# Designing a minibinder for a phosphinothricin N-acetyltransferase

An isoleucine near the N-terminus marks this site on phosphinothricin N-acetyltransferase from Bifidobacterium tsurumiense. In the starting model, its backbone pairs with a strand of the 93-residue minibinder, while both binder helices gather around its side chain.

Target sequence: MISIERDCYGYVKYRVRTILGMATIRMAQDSDIQAITDIYNQAVSAGGSTADLQPRTIEQRLEWVHSHTPREQYPVMVMEENHQVVAFGSLSRFHPRSGYDGVVELSYYVDESARGHGIATEMVQWLLDEAKHRGHRMATALIFADNAGSIALMEHYGFSRFGLLPRACYDGSRFLDMSYWCKEL

Starting binder: SPPKSVEVNPDAMDEAQKTLFHKIVMLFFARHADLHDELSRVPESDTAERARLRAQLDEVWDRMEYFLLELIEIVKSGDEAALAALRAELARQ

Backbone model:
């Protein structure tokens, strides 16, 4: 059971019952950019989950959000718990050439205070459902080969590895292998 | 505007019904998000433009609500012709 809601500020959202209580999933808005940037920069600082080596600015992340157009095909979504953004995820265009239309890249990031609560699983499930029902034909994910948590999640959702680029990304001290995953929708 | 809600059970839907459900939500969520971003850029002193955008937000919600309530009735009835008609109506949005 899902509730489609409009709050007193006019935001529309999903409200879903999870094992952790009620969660809200909605389109990212410009007002979410501080939370999105903070969550992303946690991943940058921790290493092992993003190719960015330096924290991103609010302006850089806002540009990244706005690059997800048209919004109906390439959404950026946030998950809230207790009126706090705890995760964000996206469907991004895999490649700008039109022959790749229908191939999307999934990405997702969970606030460190909310990890271990099944939020990444809910985000991936949501992104896959959205990709399928919006008519995309293939989902991809680009994951460092030593990111065991993300790899386990991709395997759980039936992704297959289609590539490995050895030593693709320098992290400040060593070169990391990048694994490439896909799932037909 | 006052809070509103529509209760939906996607587990009761077949695949065609789920596909339409998601198309409805993503289209109108995207339009809501665009209008909210636009509203955030309008000065508080421009009360006329803010009122116009808030009226558009209400209209987008009302249209989404219409499609969701029609789909809920189609799920109950199993009327495939009604589903096709609603899909066509959405495509004209």

All structures and binding outcomes here come from computation, and none is measured. Each mutant is built on the incumbent, the best design so far, and compared with it. Mutated residues always belong to the binder.

## The paired strand and the first helix

The first mutant has aspartate in place of both Glu7 and Lys18, and serine in place of Val25. Predicted affinity falls sharply. In the incumbent, Glu7 hydrogen-bonds to target Ser3, Val25 rests on target Tyr14, and Lys18 only grazes target His133. The mutant cannot be placed reliably, and no single mutation can be blamed.

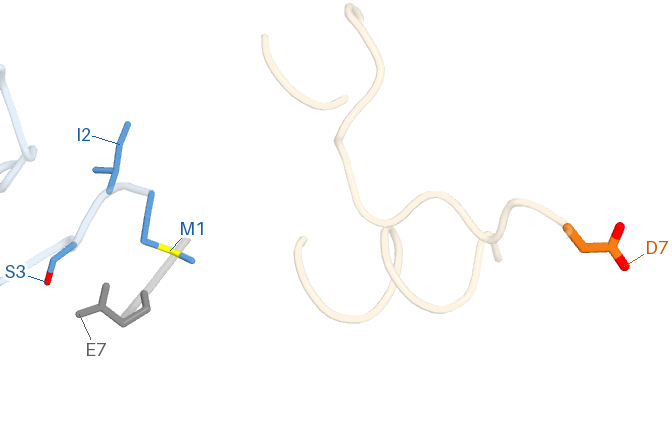
Aspartate in place of Glu7, overlaid on the earlier pose near target Met1, Ile2 and Ser3, with the old side chain gray, the new one orange and target residues blue. Dashes in these pictures mark polar contacts in a single prediction; the text follows the consensus of the predictions, so the two can differ.

With arginine in place of Lys4 and aspartate in place of Ala30, the design is expected to be a weaker binder. Lys4 pairs through its backbone with target Arg6, and Ala30 lies against target Arg71 and Glu72. Acid beside that glutamate may be unwelcome, but the new binding mode is uncertain.

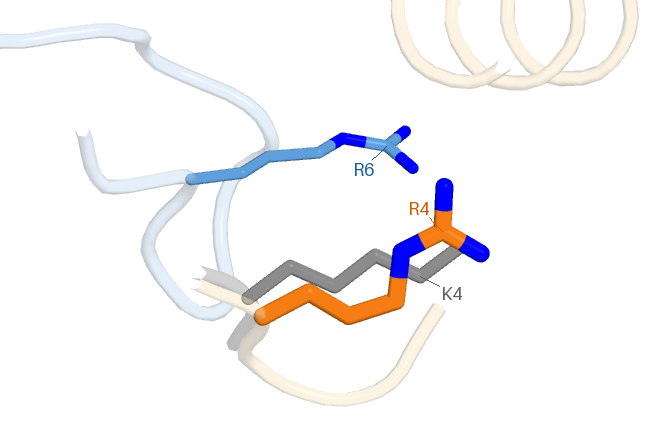
Arginine in place of Lys4, with target Arg6.

Isoleucine in place of Val6, with serine in place of Asp37, is expected to reduce affinity. No dependable pose emerges. Isoleucine could preserve the backbone bond to target Ile4, whereas serine cannot reproduce the salt bridge from Asp37 to target Arg71, a possible cause.

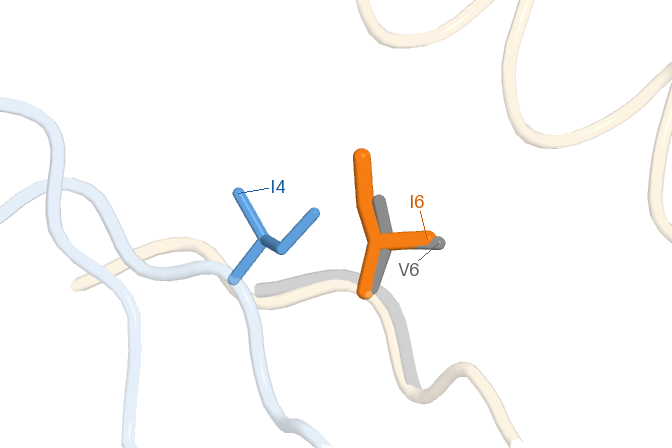
Isoleucine in place of Val6, with target Ile4.

For tryptophan in place of Asp34, the predicted effect is negative. Asp34 also forms a salt bridge with target Arg71. Although the mutant's pose is unresolved, this lone mutation suggests that a bulky neutral ring is a poor substitute for the charge.

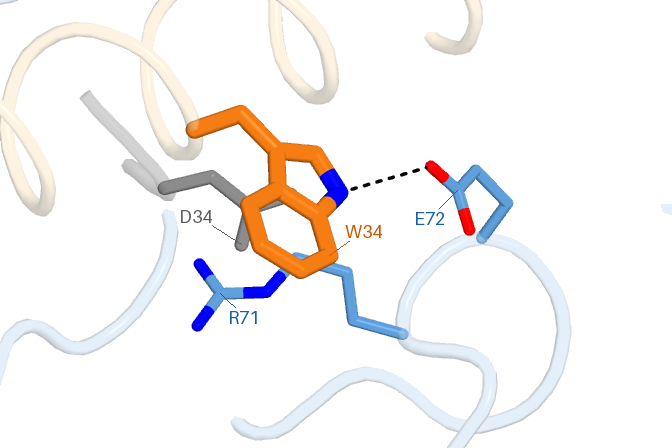
Tryptophan in place of Asp34, with target Arg71 and Glu72.

The next mutant carries leucine in place of Pro10, lysine in place of Val25 and phenylalanine in place of Met26. Predicted affinity rises. Leu10 keeps the contact with target Ile2. Lys25 still lies on target Tyr14, and its charged tip reaches target Glu130 to form a salt bridge. Phe26 packs against target His133 and Arg134, where methionine met Glu130 and Arg134. The individual contributions are unknown, and all three mutations carry forward.

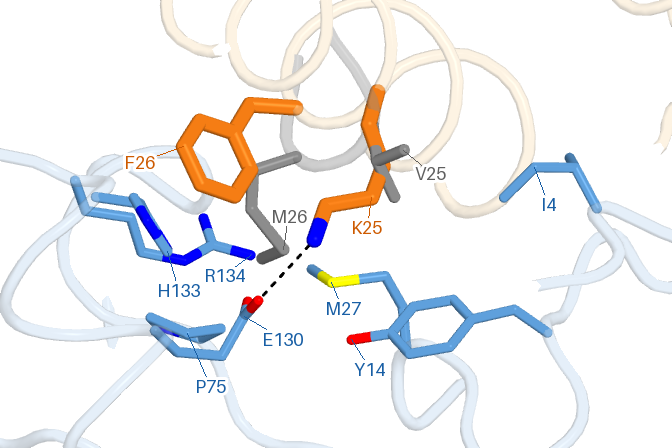
Phenylalanine in place of Met26 and lysine in place of Val25, with target Tyr14, Glu130, His133 and Arg134.

Serine in place of Glu7, together with threonine in place of Ala33, is expected to give a much weaker binder. The incumbent's Glu7 bonds to target Ser3 and forms a salt bridge with target Arg15, while Ala33 sits against target Met27. Lost charge or crowding by the branched threonine could be responsible, but there is no trustworthy pose to check.

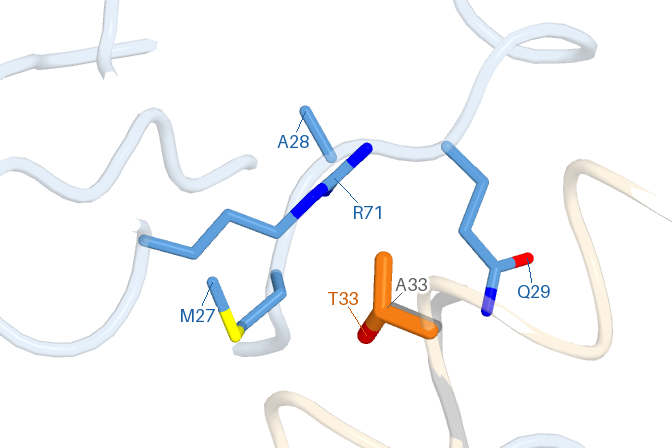
Threonine in place of Ala33, with target Met27, Ala28, Gln29 and Arg71.

With arginine in place of Val8 and aspartate in place of Asn9, predicted affinity drops steeply. Val8 pairs with the backbone of target Ile2, and Asn9 touches target Met1. A long charged side chain may suit the nonpolar surroundings of position 8 poorly, though the mutant's placement is unclear.

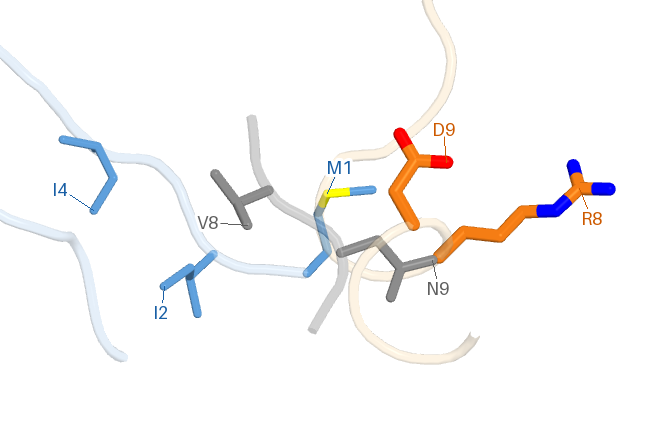
Arginine in place of Val8 and aspartate in place of Asn9, overlaid on the earlier pose near target Met1, Ile2 and Ile4.

## The target's turn and the Arg71 patch

Asparagine in place of His32 is expected to enhance affinity greatly. Histidine hydrogen-bonds to the backbone of target Gly10 and packs against target Tyr11 and Val12. Asparagine gives up the Tyr11 contact but bonds to the backbone of both Gly10 and Val12. Its compact amide, both donor and acceptor, appears well matched to this exposed backbone. Binder Pro2 also gains a backbone bond to target Arg6. This mutant becomes the incumbent.

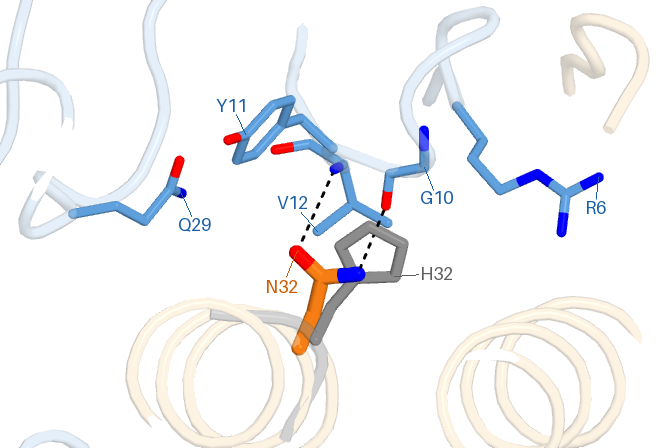
Asparagine in place of His32, with target Gly10, Tyr11 and Val12.

Aspartate in place of Ala30, now alone, has a strongly negative predicted effect. Alanine packs against target Arg71, whereas aspartate hardly reaches target Met27, Arg71 or Glu72 and forms no salt bridge. Binder Phe29 also loses contact with target Met27. Both mutants containing Asp30 thus suggest that this spot prefers a small neutral residue.

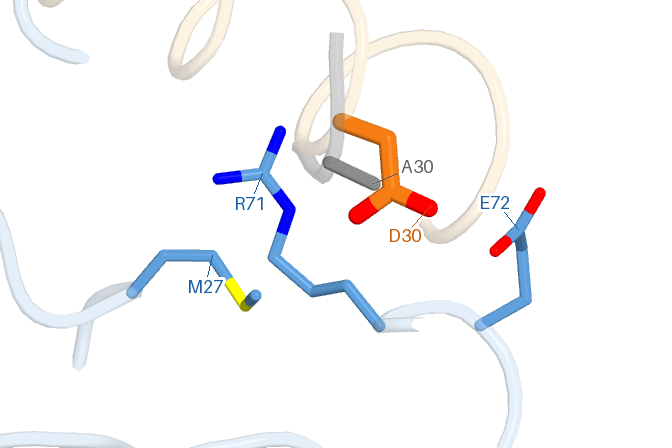
Aspartate in place of Ala30, with target Met27, Arg71 and Glu72.

## The rim and the central nonpolar surface

Tryptophan in place of Lys4 and isoleucine in place of Asp11 yield a design expected to be a weaker binder. Trp4 keeps the backbone pairing with target Arg6 and removes a pairing of like charges, but the packing on Arg6 and the bond from binder Pro2 disappear. Position 11 has no stable target contact in either form.

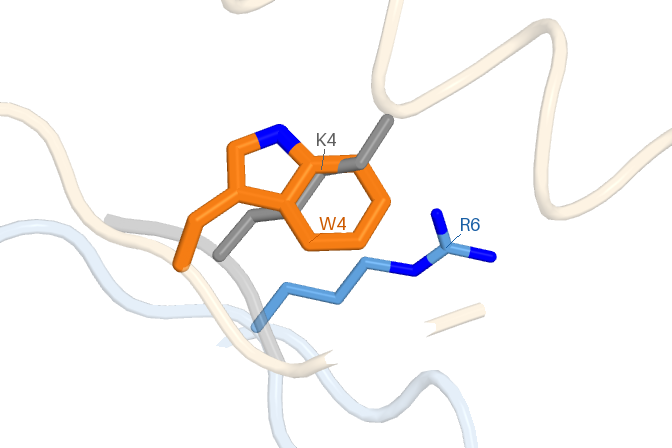
Tryptophan in place of Lys4, with target Arg6.

Predicted affinity falls with methionine in place of His22. Both side chains lie against target His133, so the contacts do not explain the difference.

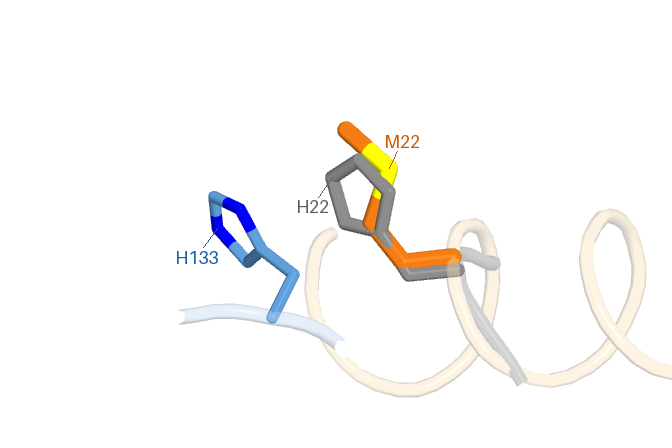
Methionine in place of His22, with target His133.

Aspartate in place of Phe21, combined with tryptophan in place of Phe29, is expected to reduce affinity severely. Both phenylalanines touch target Ile4, and Phe29 also covers target Val12, Lys13, Tyr14 and Met27. The mutant lacks a credible pose. Buried charge at 21 and excess bulk at 29 are both plausible causes.

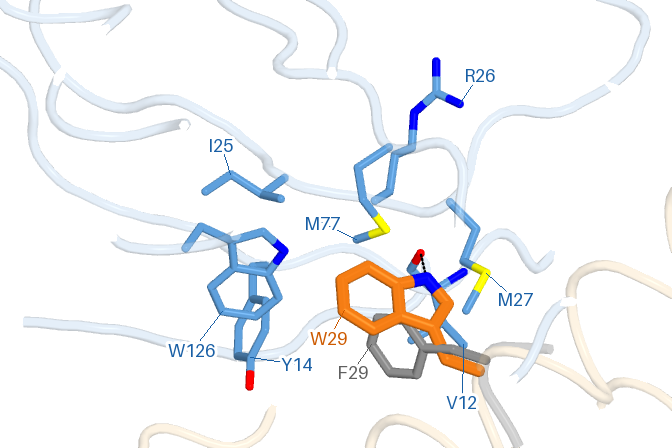
Tryptophan in place of Phe29, with target Val12, Tyr14, Met27 and Trp126.

For lysine in place of Leu10, the predicted effect is negative. Leucine packs against target Ile2, while lysine holds no lasting contact. Since proline also reaches Ile2, a nonpolar side chain seems preferred.

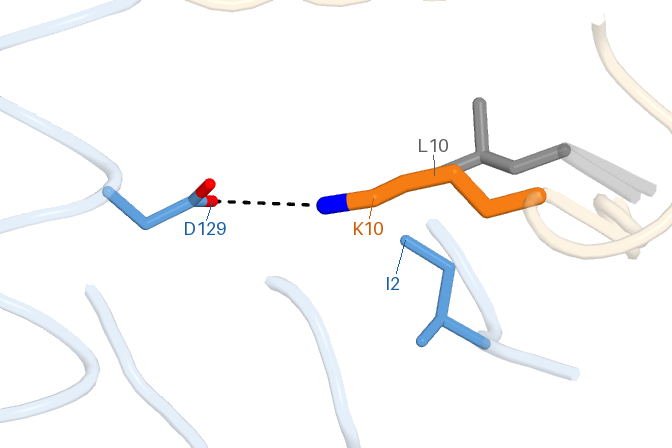
Lysine in place of Leu10, with target Ile2 and Asp129.

Arginine in place of Lys4, this time with isoleucine in place of Val8, lowers predicted affinity. Both positions keep their backbone bonds, to target Arg6 and Ile2 respectively, and Arg4 packs as lysine does. The contacts offer no explanation.

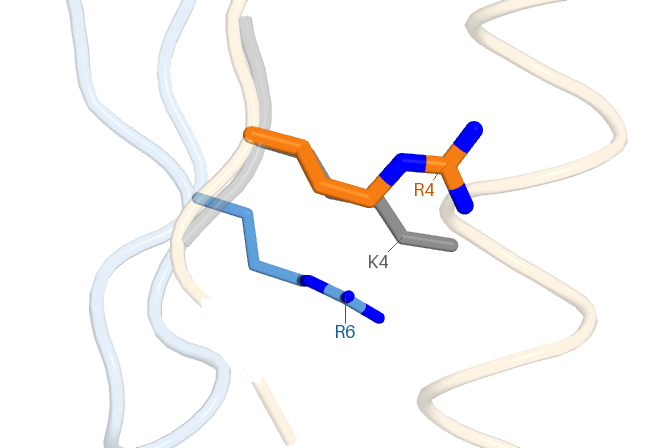
Arginine in place of Lys4, with target Arg6.

## The second helix and its neighbours

With glycine in place of Phe29 and phenylalanine in place of Trp61, predicted affinity is essentially unchanged. Gly29 only brushes target Tyr14 and Met27, and Phe61 keeps target Glu5, Arg6 and Val12 but loses Ile4. New packing of binder Val8 and Phe21 on target Ile2, and of binder His36 on target Gln29, may compensate. The incumbent stays.

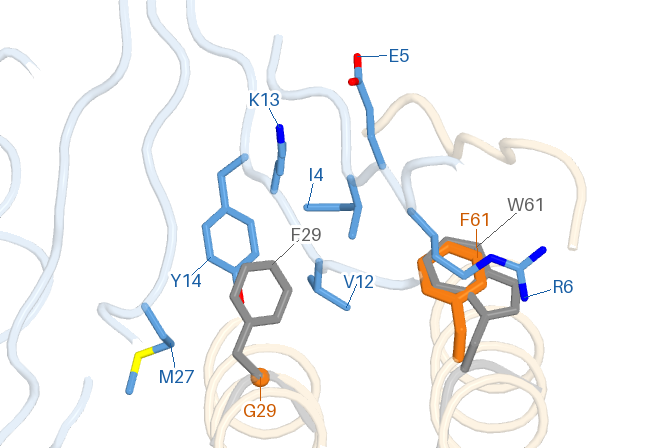
Phenylalanine in place of Trp61 and glycine in place of Phe29, with target Ile4, Arg6, Val12, Tyr14 and Met27.

Aspartate in place of Asn9, paired with alanine in place of Val60, is expected to make a stronger binder. Asp9 settles against target Met1, which the incumbent's asparagine scarcely reaches, and binder His36 gains contact with target Gln29. Neither residue at 60 steadily contacts the target. The credit cannot be divided, but the result points to Arg8 as the likelier problem in the earlier Asp9 mutant. Both mutations are retained.

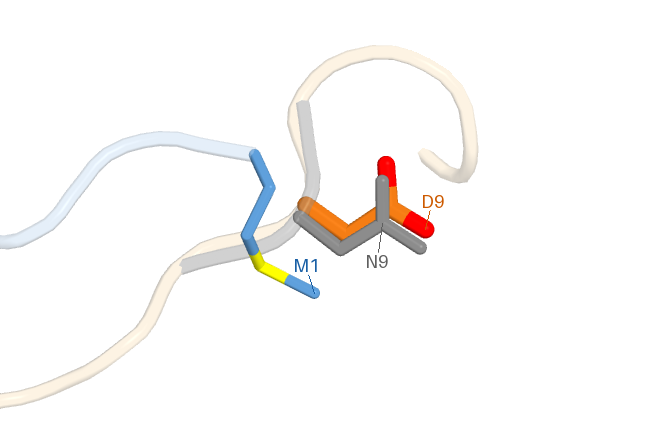
Aspartate in place of Asn9, with target Met1.

Glycine in place of Phe29, now with isoleucine in place of Leu57, has a positive predicted effect. Glycine again surrenders the ring's broad contacts. Ile57 packs against target Gly10, which leucine only skims, and binder Lys25 gains contact with target Trp126. Removing the ring may let neighbours fit more closely, although neither mutation is tested alone. Both enter the incumbent.

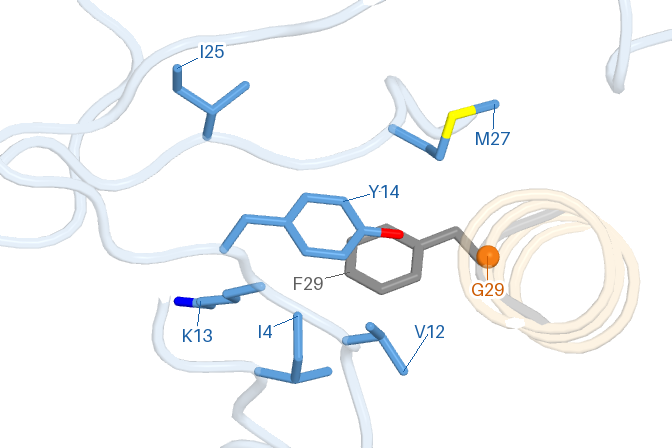
Glycine in place of Phe29, with target Ile4, Val12, Tyr14 and Met27.

With threonine in place of Ser5, glycine in place of Ala33 and valine in place of Met64, predicted affinity falls a long way. In the incumbent, Ser5 touches target Glu5, Ala33 meets target Met27 and Arg71, and Met64 covers target Ile4 and Val12. Shorter side chains could leave gaps, and a further glycine could loosen the first helix, but the pose is too uncertain to tell.

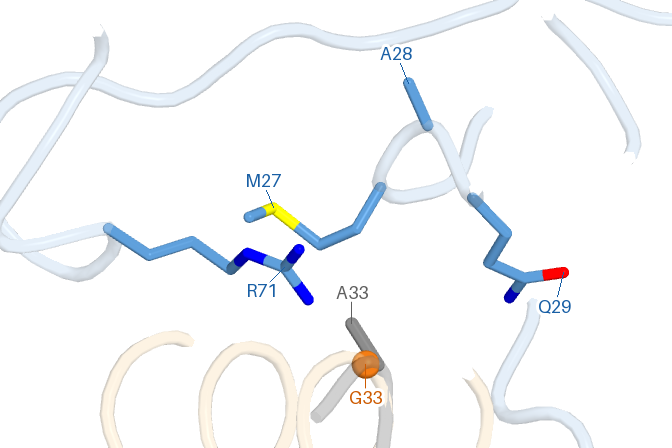
Glycine in place of Ala33, with target Met27, Ala28, Gln29 and Arg71.

## The whole interface

The best design carries Asp9, Leu10, Lys25, Phe26, Gly29, Asn32, Ile57 and Ala60. It is expected to be a much stronger binder than the starting design, and its interface is modelled with confidence.

Final binder: SPPKSVEVDLDAMDEAQKTLFHKIKFLFGARNADLHDELSRVPESDTAERARLRAQIDEAWDRMEYFLLELIEIVKSGDEAALAALRAELARQ

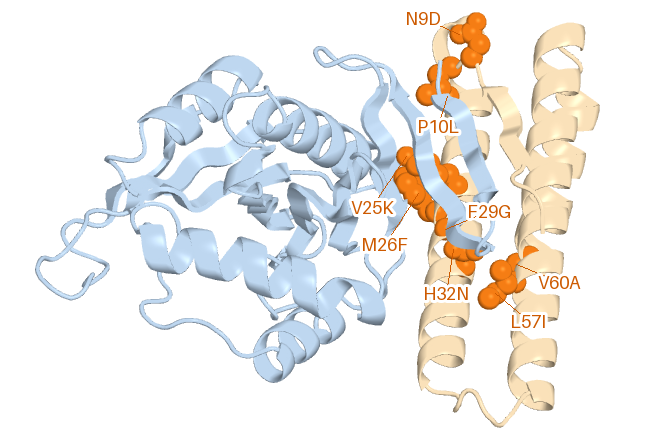
The final complex, with the target pale blue, the binder pale orange and side chains that differ from the start as orange spheres.

The predictions favor a binder strand whose positions 4, 6 and 8 pair with target Arg6, Ile4 and Ile2, followed by a nonpolar residue at 10. Binder Phe21, Trp61, Met64 and Leu68 provide nonpolar cover for target Ile4, while the ring at 29 appears dispensable. The clearest single gain is a small amide at 32 that bonds to the backbone of target Gly10 and Val12.

Around this core, the favored design sets acids at 34 and 37 against target Arg71, lysine at 25 against target Glu130, and rings at 22 and 26 against target His133. Alanine fits at 30 and 33. The predictions argue against lysine at 10, methionine at 22, aspartate at 30 and tryptophan at 34. Evidence from combined mutations also cautions against charge at 8 or 21, and against replacing Lys4, Glu7 or Ala33.